# Helix replacements on the sheet face of CyaY: a minibinder study

The site considered here poses a mixed chemical problem. Much of it is the open face of a β-sheet, where a tryptophan and several small nonpolar residues offer greasy contact but no deep pocket. Around them lie glutamines, serines, threonines and exposed backbone, which lose water on burial and need hydrogen bonds in return. A binder must therefore cover the nonpolar patch without leaving its polar surroundings unsatisfied.

The target was the iron-sulfur cluster assembly protein CyaY from Gammaproteobacteria, a bacterial relative of frataxin. The binder was a 65-residue helical minibinder. All structures and binding effects described below were computed from models; none was measured.

Target sequence: MNNAEYIEIAEALYEVIEDTLDNWSEPNGVALDYENASGVLTIDCEDTNTQVIISRQQATHQIWVAAKSGGFHLVHDDKVWRCTKTDETLGELLSRTCTEQSSADVSFHHVDNVMDD

Starting binder sequence: PISDEEFRKELAAFLLILRVFKRQGNSPEEVYSFAQKYLKALKENGISEEAVEIARETIERVLSQ

Folding the sequences together gives this model.
């Protein structure tokens, strides 16, 4: 994966994550607010006053995530982004951490289908 | 290859993650371990020793606050 390919994939990931948060928050009335600033996507879990933070890292071609349950980084395995620590996909990791840190059952499964299919 | 300017932006992004990770109640040992994994990933992806040292010094400064 070259840098241009990495950036294209990472931008598409952020769009799907943001769409998932928008679609979830509107009908449920409970906000998982988010802010995207300079490649850092902060998800505010207002119910617990905690965050899940995602950073693209072009220098390593990885996605880095900090959540209340731990710090994680993910490597692309030609199909999905996979966590080196827990073996979860990015969709699974975000679903778990956001659900744990909120009072809602949030699914990010579409994140695992970004690009390449 | 990443430019010096883009590297510094990405380091700043990682520092934000690290500060939130620390603030959310993770032990100093867990915070340090997470930062060390980042430095190792930089080395493994061909980032120069000089740039990795800058990252290390900056991380240590932030964590000492």

In the starting model, the binder's first helix placed Phe14, Ile17, Val20 and Phe21 over the sheet, touching target residues that included Ile53, Trp64, Ala66 and Gly71. Glu10, on the same helix, bonded to target Gln57, Gln58 and Ala59. The second helix added Phe34 and Tyr38 beside Trp64. Each step below was compared with the running best, which at first was this design.

Step 1. The replacement was Phe34Asn, on the binder's second helix. It was predicted to impair binding, and the running best stood. Phe34 had packed against target Trp64, Gly71 and Phe72; Asn34 kept only Trp64, and binder Ile17 also lost its Trp64 contact. A small polar side chain probably gave this nonpolar surface too little cover.

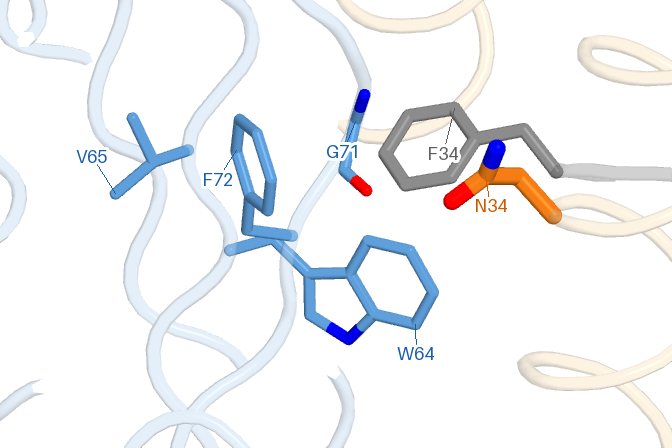
Close-up of Phe34Asn, with the old side chain gray, the new one orange and target residues Trp64, Val65, Gly71 and Phe72 blue. Here and below, any dashes link polar atoms that lie close in one sampled model; the text follows the consensus of the predictions, so the two can differ.

Step 2. Ile17Leu, on the first helix, was combined with Asn26Tyr, in the loop between the helices. The pair scored far below the running best and was dropped. Leu17 kept target Ile53 and Ser55 but lost Trp64 and Ala66. Tyr26 gained a hydrogen bond to the backbone of Ala67 and contacts with Lys68, while binder Gln24 and Ile47 each lost a packing contact. The new bond evidently did not compensate, but the pair cannot show which replacement did the harm.

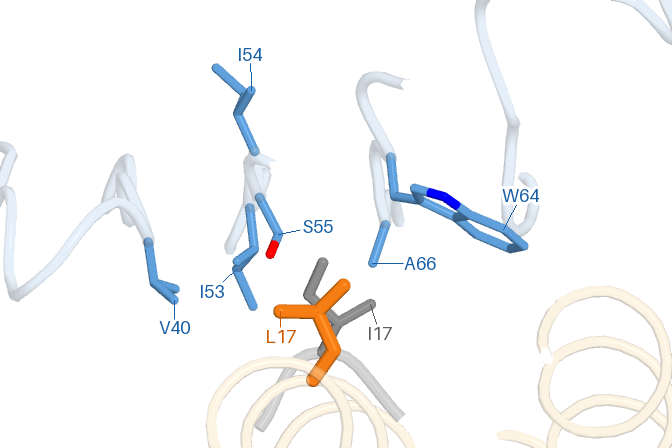
Close-up of Ile17Leu beside target residues Ile53, Ser55, Trp64 and Ala66.

Step 3. Phe34Trp was made together with Ala41Asn, both on the second helix. This double replacement was expected to be a much weaker binder, so the running best did not change. Trp34 made only marginal contact with target Trp64 and Gly71, although Asn41 gained a hydrogen bond to Gln62. Binder Arg23 lost its bond to Gln51. The larger indole may have fitted poorly where phenyl had packed, though Ala41Asn could share the blame.

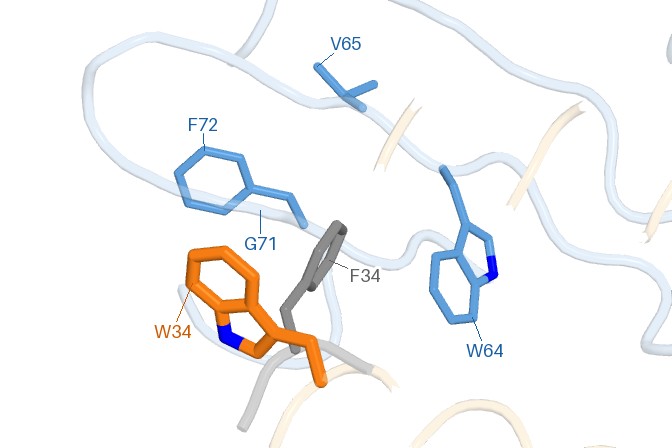
Close-up of Phe34Trp beside target residues Trp64, Val65, Gly71 and Phe72.

Step 4. Ile17Arg, on the first helix, was paired with Asn45Asp, on the second. The two were predicted to destabilize the complex severely and were not kept. Ile17 had packed on target Ile53, Ser55, Trp64 and Ala66, and Asn45 on Thr60; neither new side chain could be placed reliably in the model. A likely cause is the cost of bringing a charged arginine to a largely nonpolar patch, but the aspartate was not tested separately.

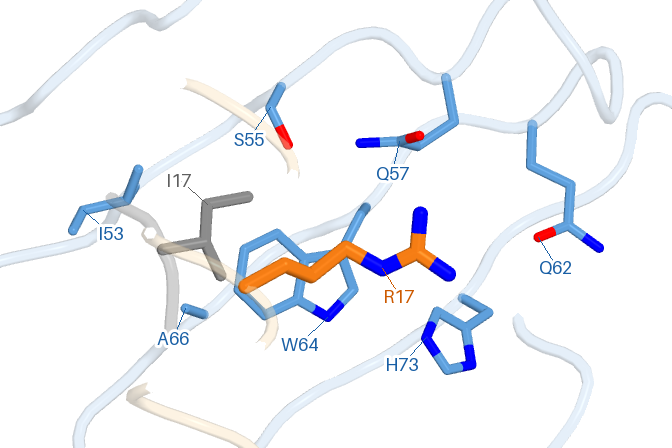
Close-up of Ile17Arg beside target residues Ile53, Ser55, Trp64 and Ala66.

Step 5. Ala41Ser and Asn45Ser were introduced together on the second helix. Predicted binding was essentially unchanged, and the running best was retained. Ser41 gained packing on target Thr60 and a hydrogen bond to Gln62, while Ser45 still packed on Thr60. Binder Ile47 lost its contact with Ala59. Small polar side chains seem tolerable at this edge, where gains and losses may have offset each other.

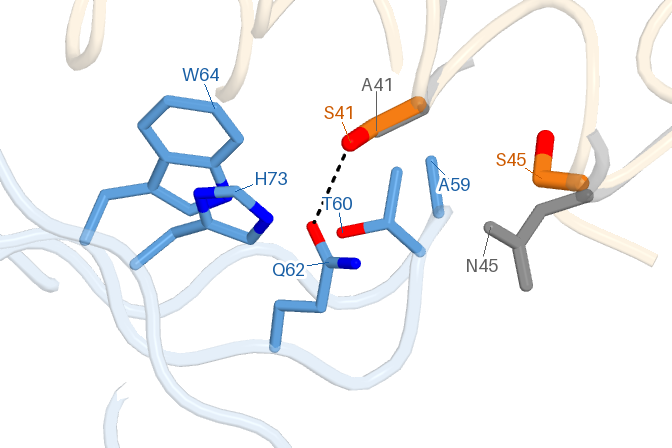
Close-up of Ala41Ser and Asn45Ser beside target residues Thr60, Gln62 and Trp64.

Step 6. Glu10Lys reversed a charge on the first helix. It was predicted to impair binding greatly, leaving the running best in place. The Glu10 side chain had bonded to the backbone of target Gln58 and Ala59, and the residue's own backbone had bonded to Gln57. Lys10 had no dependable placement, and none of these contacts survived with confidence. Losing the carboxylate, which had served the exposed target backbone, is the probable reason.

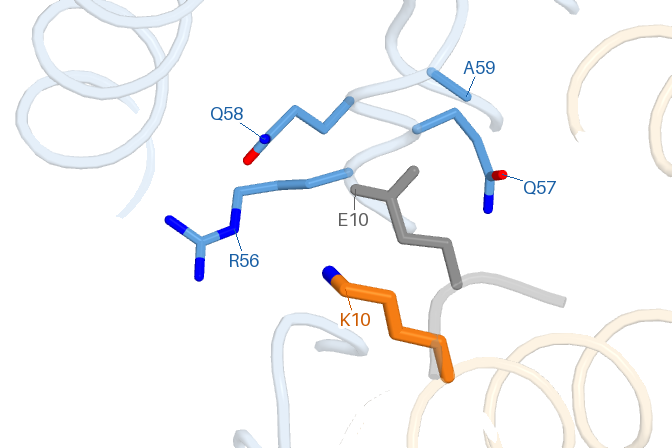
Close-up of Glu10Lys beside target residues Arg56, Gln57, Gln58 and Ala59.

Step 7. Phe21Tyr added a hydroxyl to an aromatic side chain on the first helix. It scored level with the running best and was not carried forward. Tyr21 preserved the packing on target Ala66, Gly70 and Gly71 and gained a hydrogen bond to the backbone of Gly71. The extra bond may have been offset by the cost of removing water from the hydroxyl.

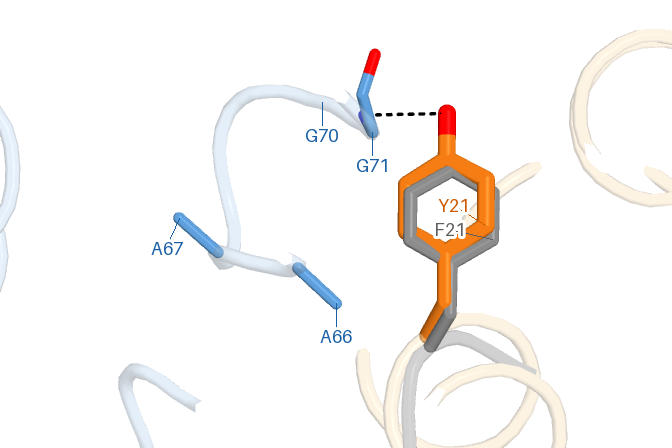
Close-up of Phe21Tyr beside target residues Ala66, Ala67, Gly70 and Gly71.

Step 8. Ala13Val and Arg23Tyr were made together on the first helix. The combination was expected to bind far more weakly, and the running best was unaltered. Val13 packed on target Val40, but Tyr23 found no lasting contact in place of Arg23's hydrogen bond to Gln51. Binder Ile17 also lost Trp64 and Ala66. The loss of a polar partner for Gln51 may have contributed, but the pair leaves the two effects entangled.

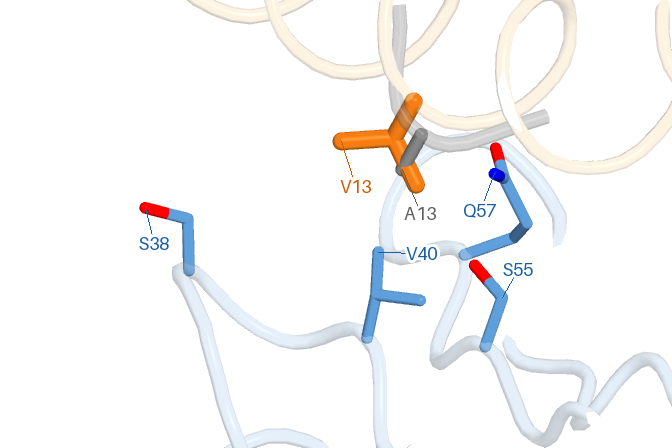
Close-up of Ala13Val beside target residues Ser38, Val40, Ser55 and Gln57.

Step 9. Ala13Gly was joined to Phe14Ile, its neighbor on the first helix. Together they were predicted to destabilize the complex strongly, and neither was retained. Phe14 had packed on target Trp64, whereas Ala13 had made only slight contacts; afterward, neither position was modelled with confidence. Loss of the aromatic side chain is one plausible cause, and glycine's tendency to loosen helices is another.

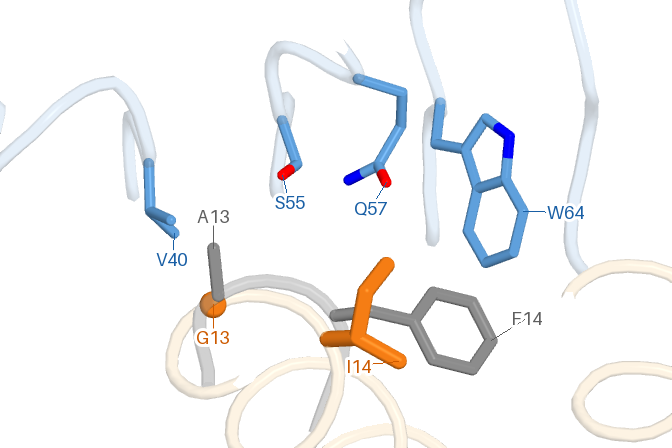
Close-up of Phe14Ile and Ala13Gly beside target residues Val40, Ser55, Gln57 and Trp64.

Step 10. Phe34Leu exchanged an aromatic side chain for a smaller aliphatic one on the second helix. It scored far below the running best, which was kept. Leu34 held target Trp64 and Gly71 but lost Phe72. Elsewhere, Ile17 lost Ile53, Phe21 lost Ala66, and Arg23 lost its bond to Gln51. Leucine probably covered less surface than phenylalanine, but that does not explain why it fared worse than the asparagine of step 1.

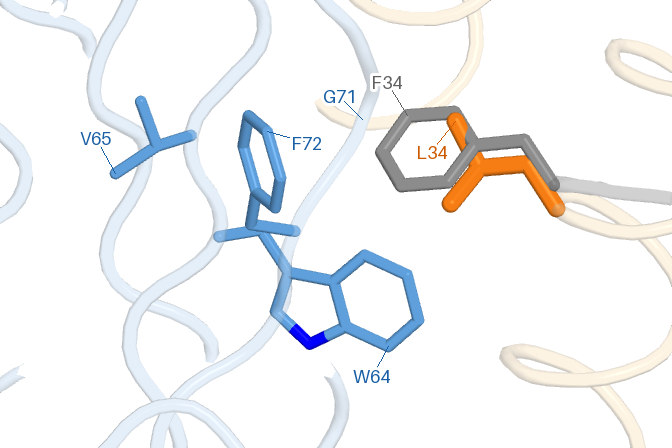
Close-up of Phe34Leu beside target residues Trp64, Val65, Gly71 and Phe72.

Step 11. Glu10Asp shortened the acidic side chain on the first helix while keeping its charge. It was predicted to improve binding and became the running best. Asp10 retained every listed contact: packing on target Gln57 and Gln58, side-chain bonds to the backbone of Gln58 and Ala59, and its own backbone bond to Gln57. The contacts therefore show why the replacement was tolerated, but not why it was better.

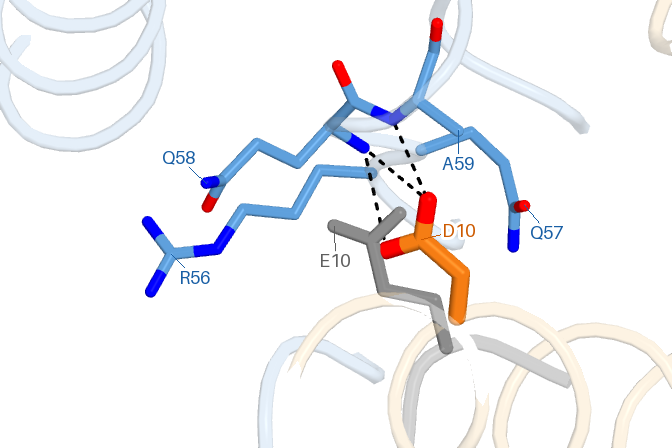
Close-up of Glu10Asp beside target residues Arg56, Gln57, Gln58 and Ala59.

Step 12. Lys9Gln and Ile17Leu were made together on the first helix, now alongside Asp10. The pair was expected to be a stronger binder, and both replacements were carried forward. Gln9 gained a hydrogen bond to target Gln58, where Lys9 had made no lasting contact. Leu17 kept Ile53, Ser55 and Trp64 and added Val65 and Ala66. Broader nonpolar contact and a new polar one may both have helped, but their shares cannot be separated.

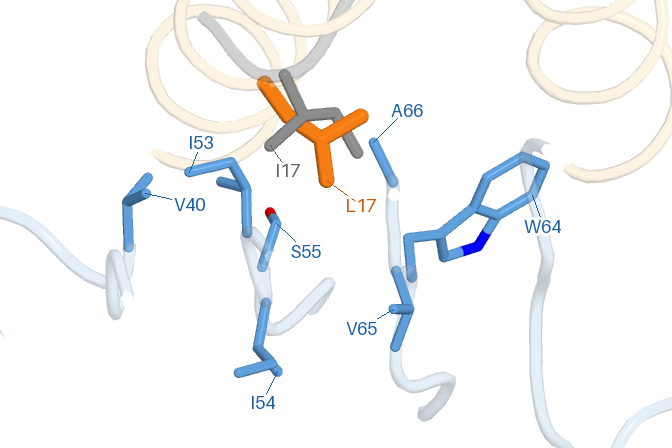
Close-up of Ile17Leu beside target residues Ile53, Ser55, Trp64, Val65 and Ala66.

Step 13. Asp4Arg reversed a charge near the start of the first helix. Its predicted binding matched that of the running best, which remained unchanged. Neither Asp4 nor Arg4 made a lasting target contact, which probably accounts for the small effect. The only listed loss was distant, between binder Gln24 and target Thr50.

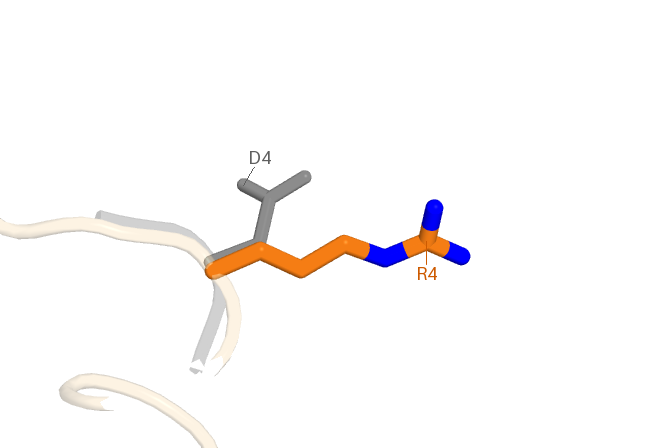
Close-up of Asp4Arg, with no target residue close enough to be drawn.

Step 14. Gln9Asn, on the first helix, was combined with Ile47Phe, in the loop after the second. The pair was predicted to impair binding greatly and was discarded. Asn9 lost the hydrogen bond to target Gln58, perhaps because its side chain is shorter. Phe47 still packed on Ala59. Bonds from Glu6 to Asn3 and from Asp10 to Gln58 also disappeared, so the damage cannot be assigned to one replacement.

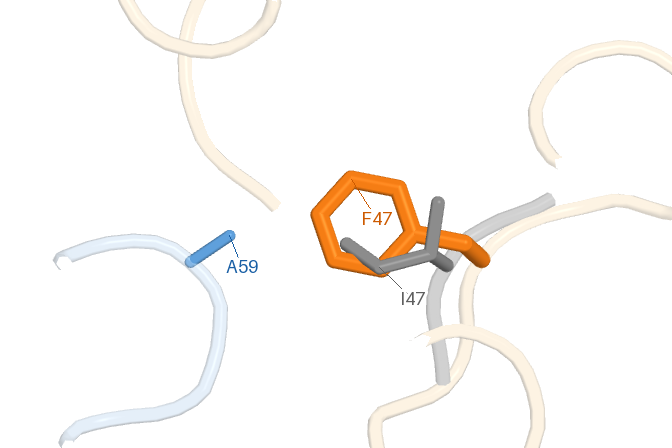
Close-up of Ile47Phe beside target residue Ala59.

Step 15. Ala13Gln and Leu17Tyr were introduced together on the first helix. They scored far below the running best and were not adopted. Gln13 bonded to the backbone of target Ser38, and Tyr17 to that of Val65, but Tyr17 gave up Ile53. Glu6 and Gln9 lost their bonds to Asn3 and Gln58. The added bulk may have disturbed the helix's fit, since new local bonds did not bring a better prediction.

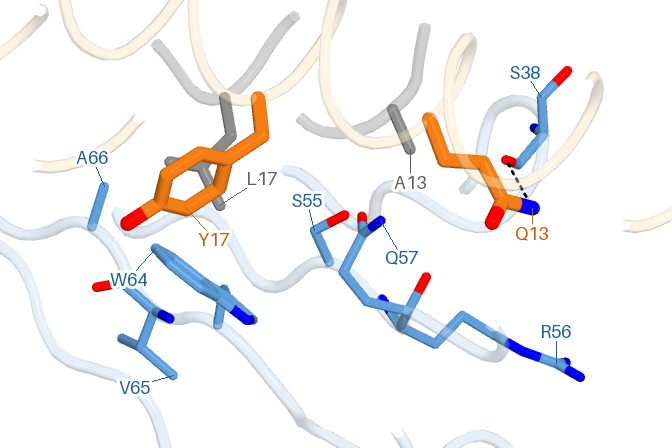
Close-up of Leu17Tyr and Ala13Gln beside target residues Ser38, Ser55, Trp64, Val65 and Ala66.

Step 16. Val20Ala and Phe21Met changed adjacent residues on the first helix. The double replacement was predicted to stabilize the complex, and it became the running best. Ala20 kept target Ile53 but lost Gln51; Met21 kept Gly70 and Gly71 but lost Ala66. Binder Asn26 gained a bond to the backbone of Lys68, while Glu6, Gln9 and Asp10 each lost a hydrogen bond. This balance of contacts does not explain the gain.

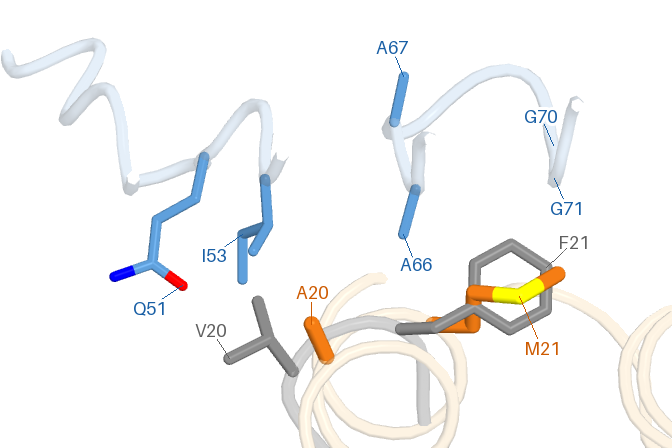
Close-up of Phe21Met and Val20Ala beside target residues Gln51, Ile53, Ala66, Gly70 and Gly71.

Step 17. Ile2Leu, in the leading loop, was paired with Gln9Pro, on the first helix. The pair was expected to be a weaker binder, and the running best stood. Leu2 kept target Ala59 but lost Gln58, and Pro9 made no lasting contact where Gln9 had made a marginal one. Proline can also disrupt a helix, a possible cause that the pairing leaves unproven.

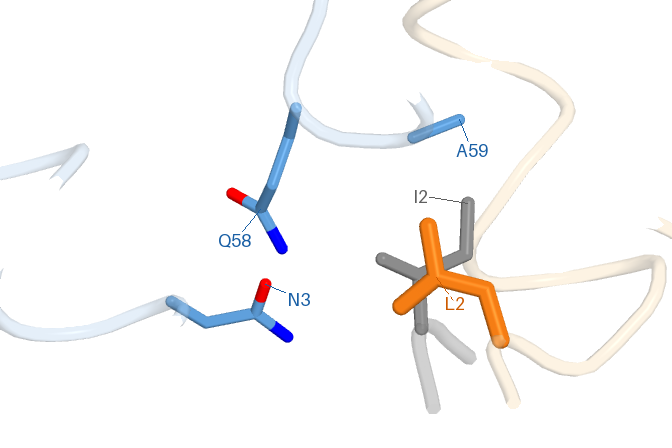
Close-up of Ile2Leu beside target residues Asn3, Gln58 and Ala59.

The overall best was the design from step 16, carrying Lys9Gln, Glu10Asp, Ile17Leu, Val20Ala and Phe21Met. It was predicted to bind far better than the starting design.

Final binder sequence: PISDEEFRQDLAAFLLLLRAMKRQGNSPEEVYSFAQKYLKALKENGISEEAVEIARETIERVLSQ

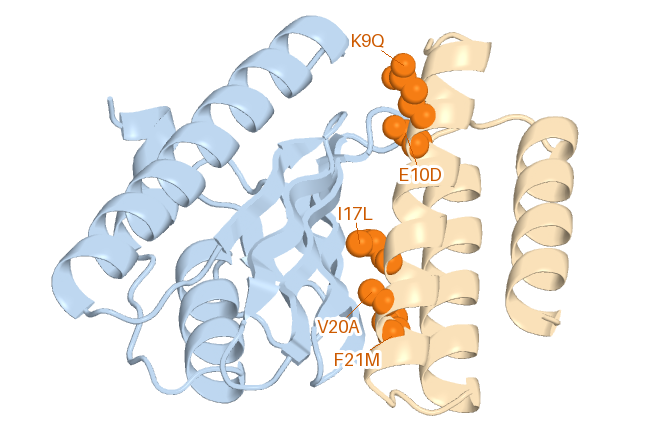
The whole final complex, with the target pale blue, the binder pale orange and the side chains that differ from the start shown as orange spheres.

What the predictions favored was a nonpolar center with selective polar contacts around it. At binder position 34, beside target Trp64, Gly71 and Phe72, phenylalanine outperformed asparagine and leucine; tryptophan also failed, though only alongside Ala41Asn. Position 17 called for a nonpolar side chain over Ile53, Trp64 and Ala66. Leucine served well in the later background, while arginine and tyrosine failed in pairs. Phe14 is best kept against Trp64, with the caution that its only replacement came with Ala13Gly.

Position 10 needed an acidic side chain for the backbone of Gln58 and Ala59: aspartate was favored over glutamate, and lysine should be avoided. Glutamine at position 9 looked suitable near Gln58, and arginine at position 23 is worth keeping for Gln51, but both lessons rest on paired replacements. Position 21 accepted phenylalanine or tyrosine equally, and methionine did well together with Ala20. Small residues are the cautious choice at position 13, where every replacement came in a failed pair. Serines at positions 41 and 45 were tolerated together.

The broader lesson is to protect the nonpolar core first, and not to assume that an added hydrogen bond will repay a disturbed fit.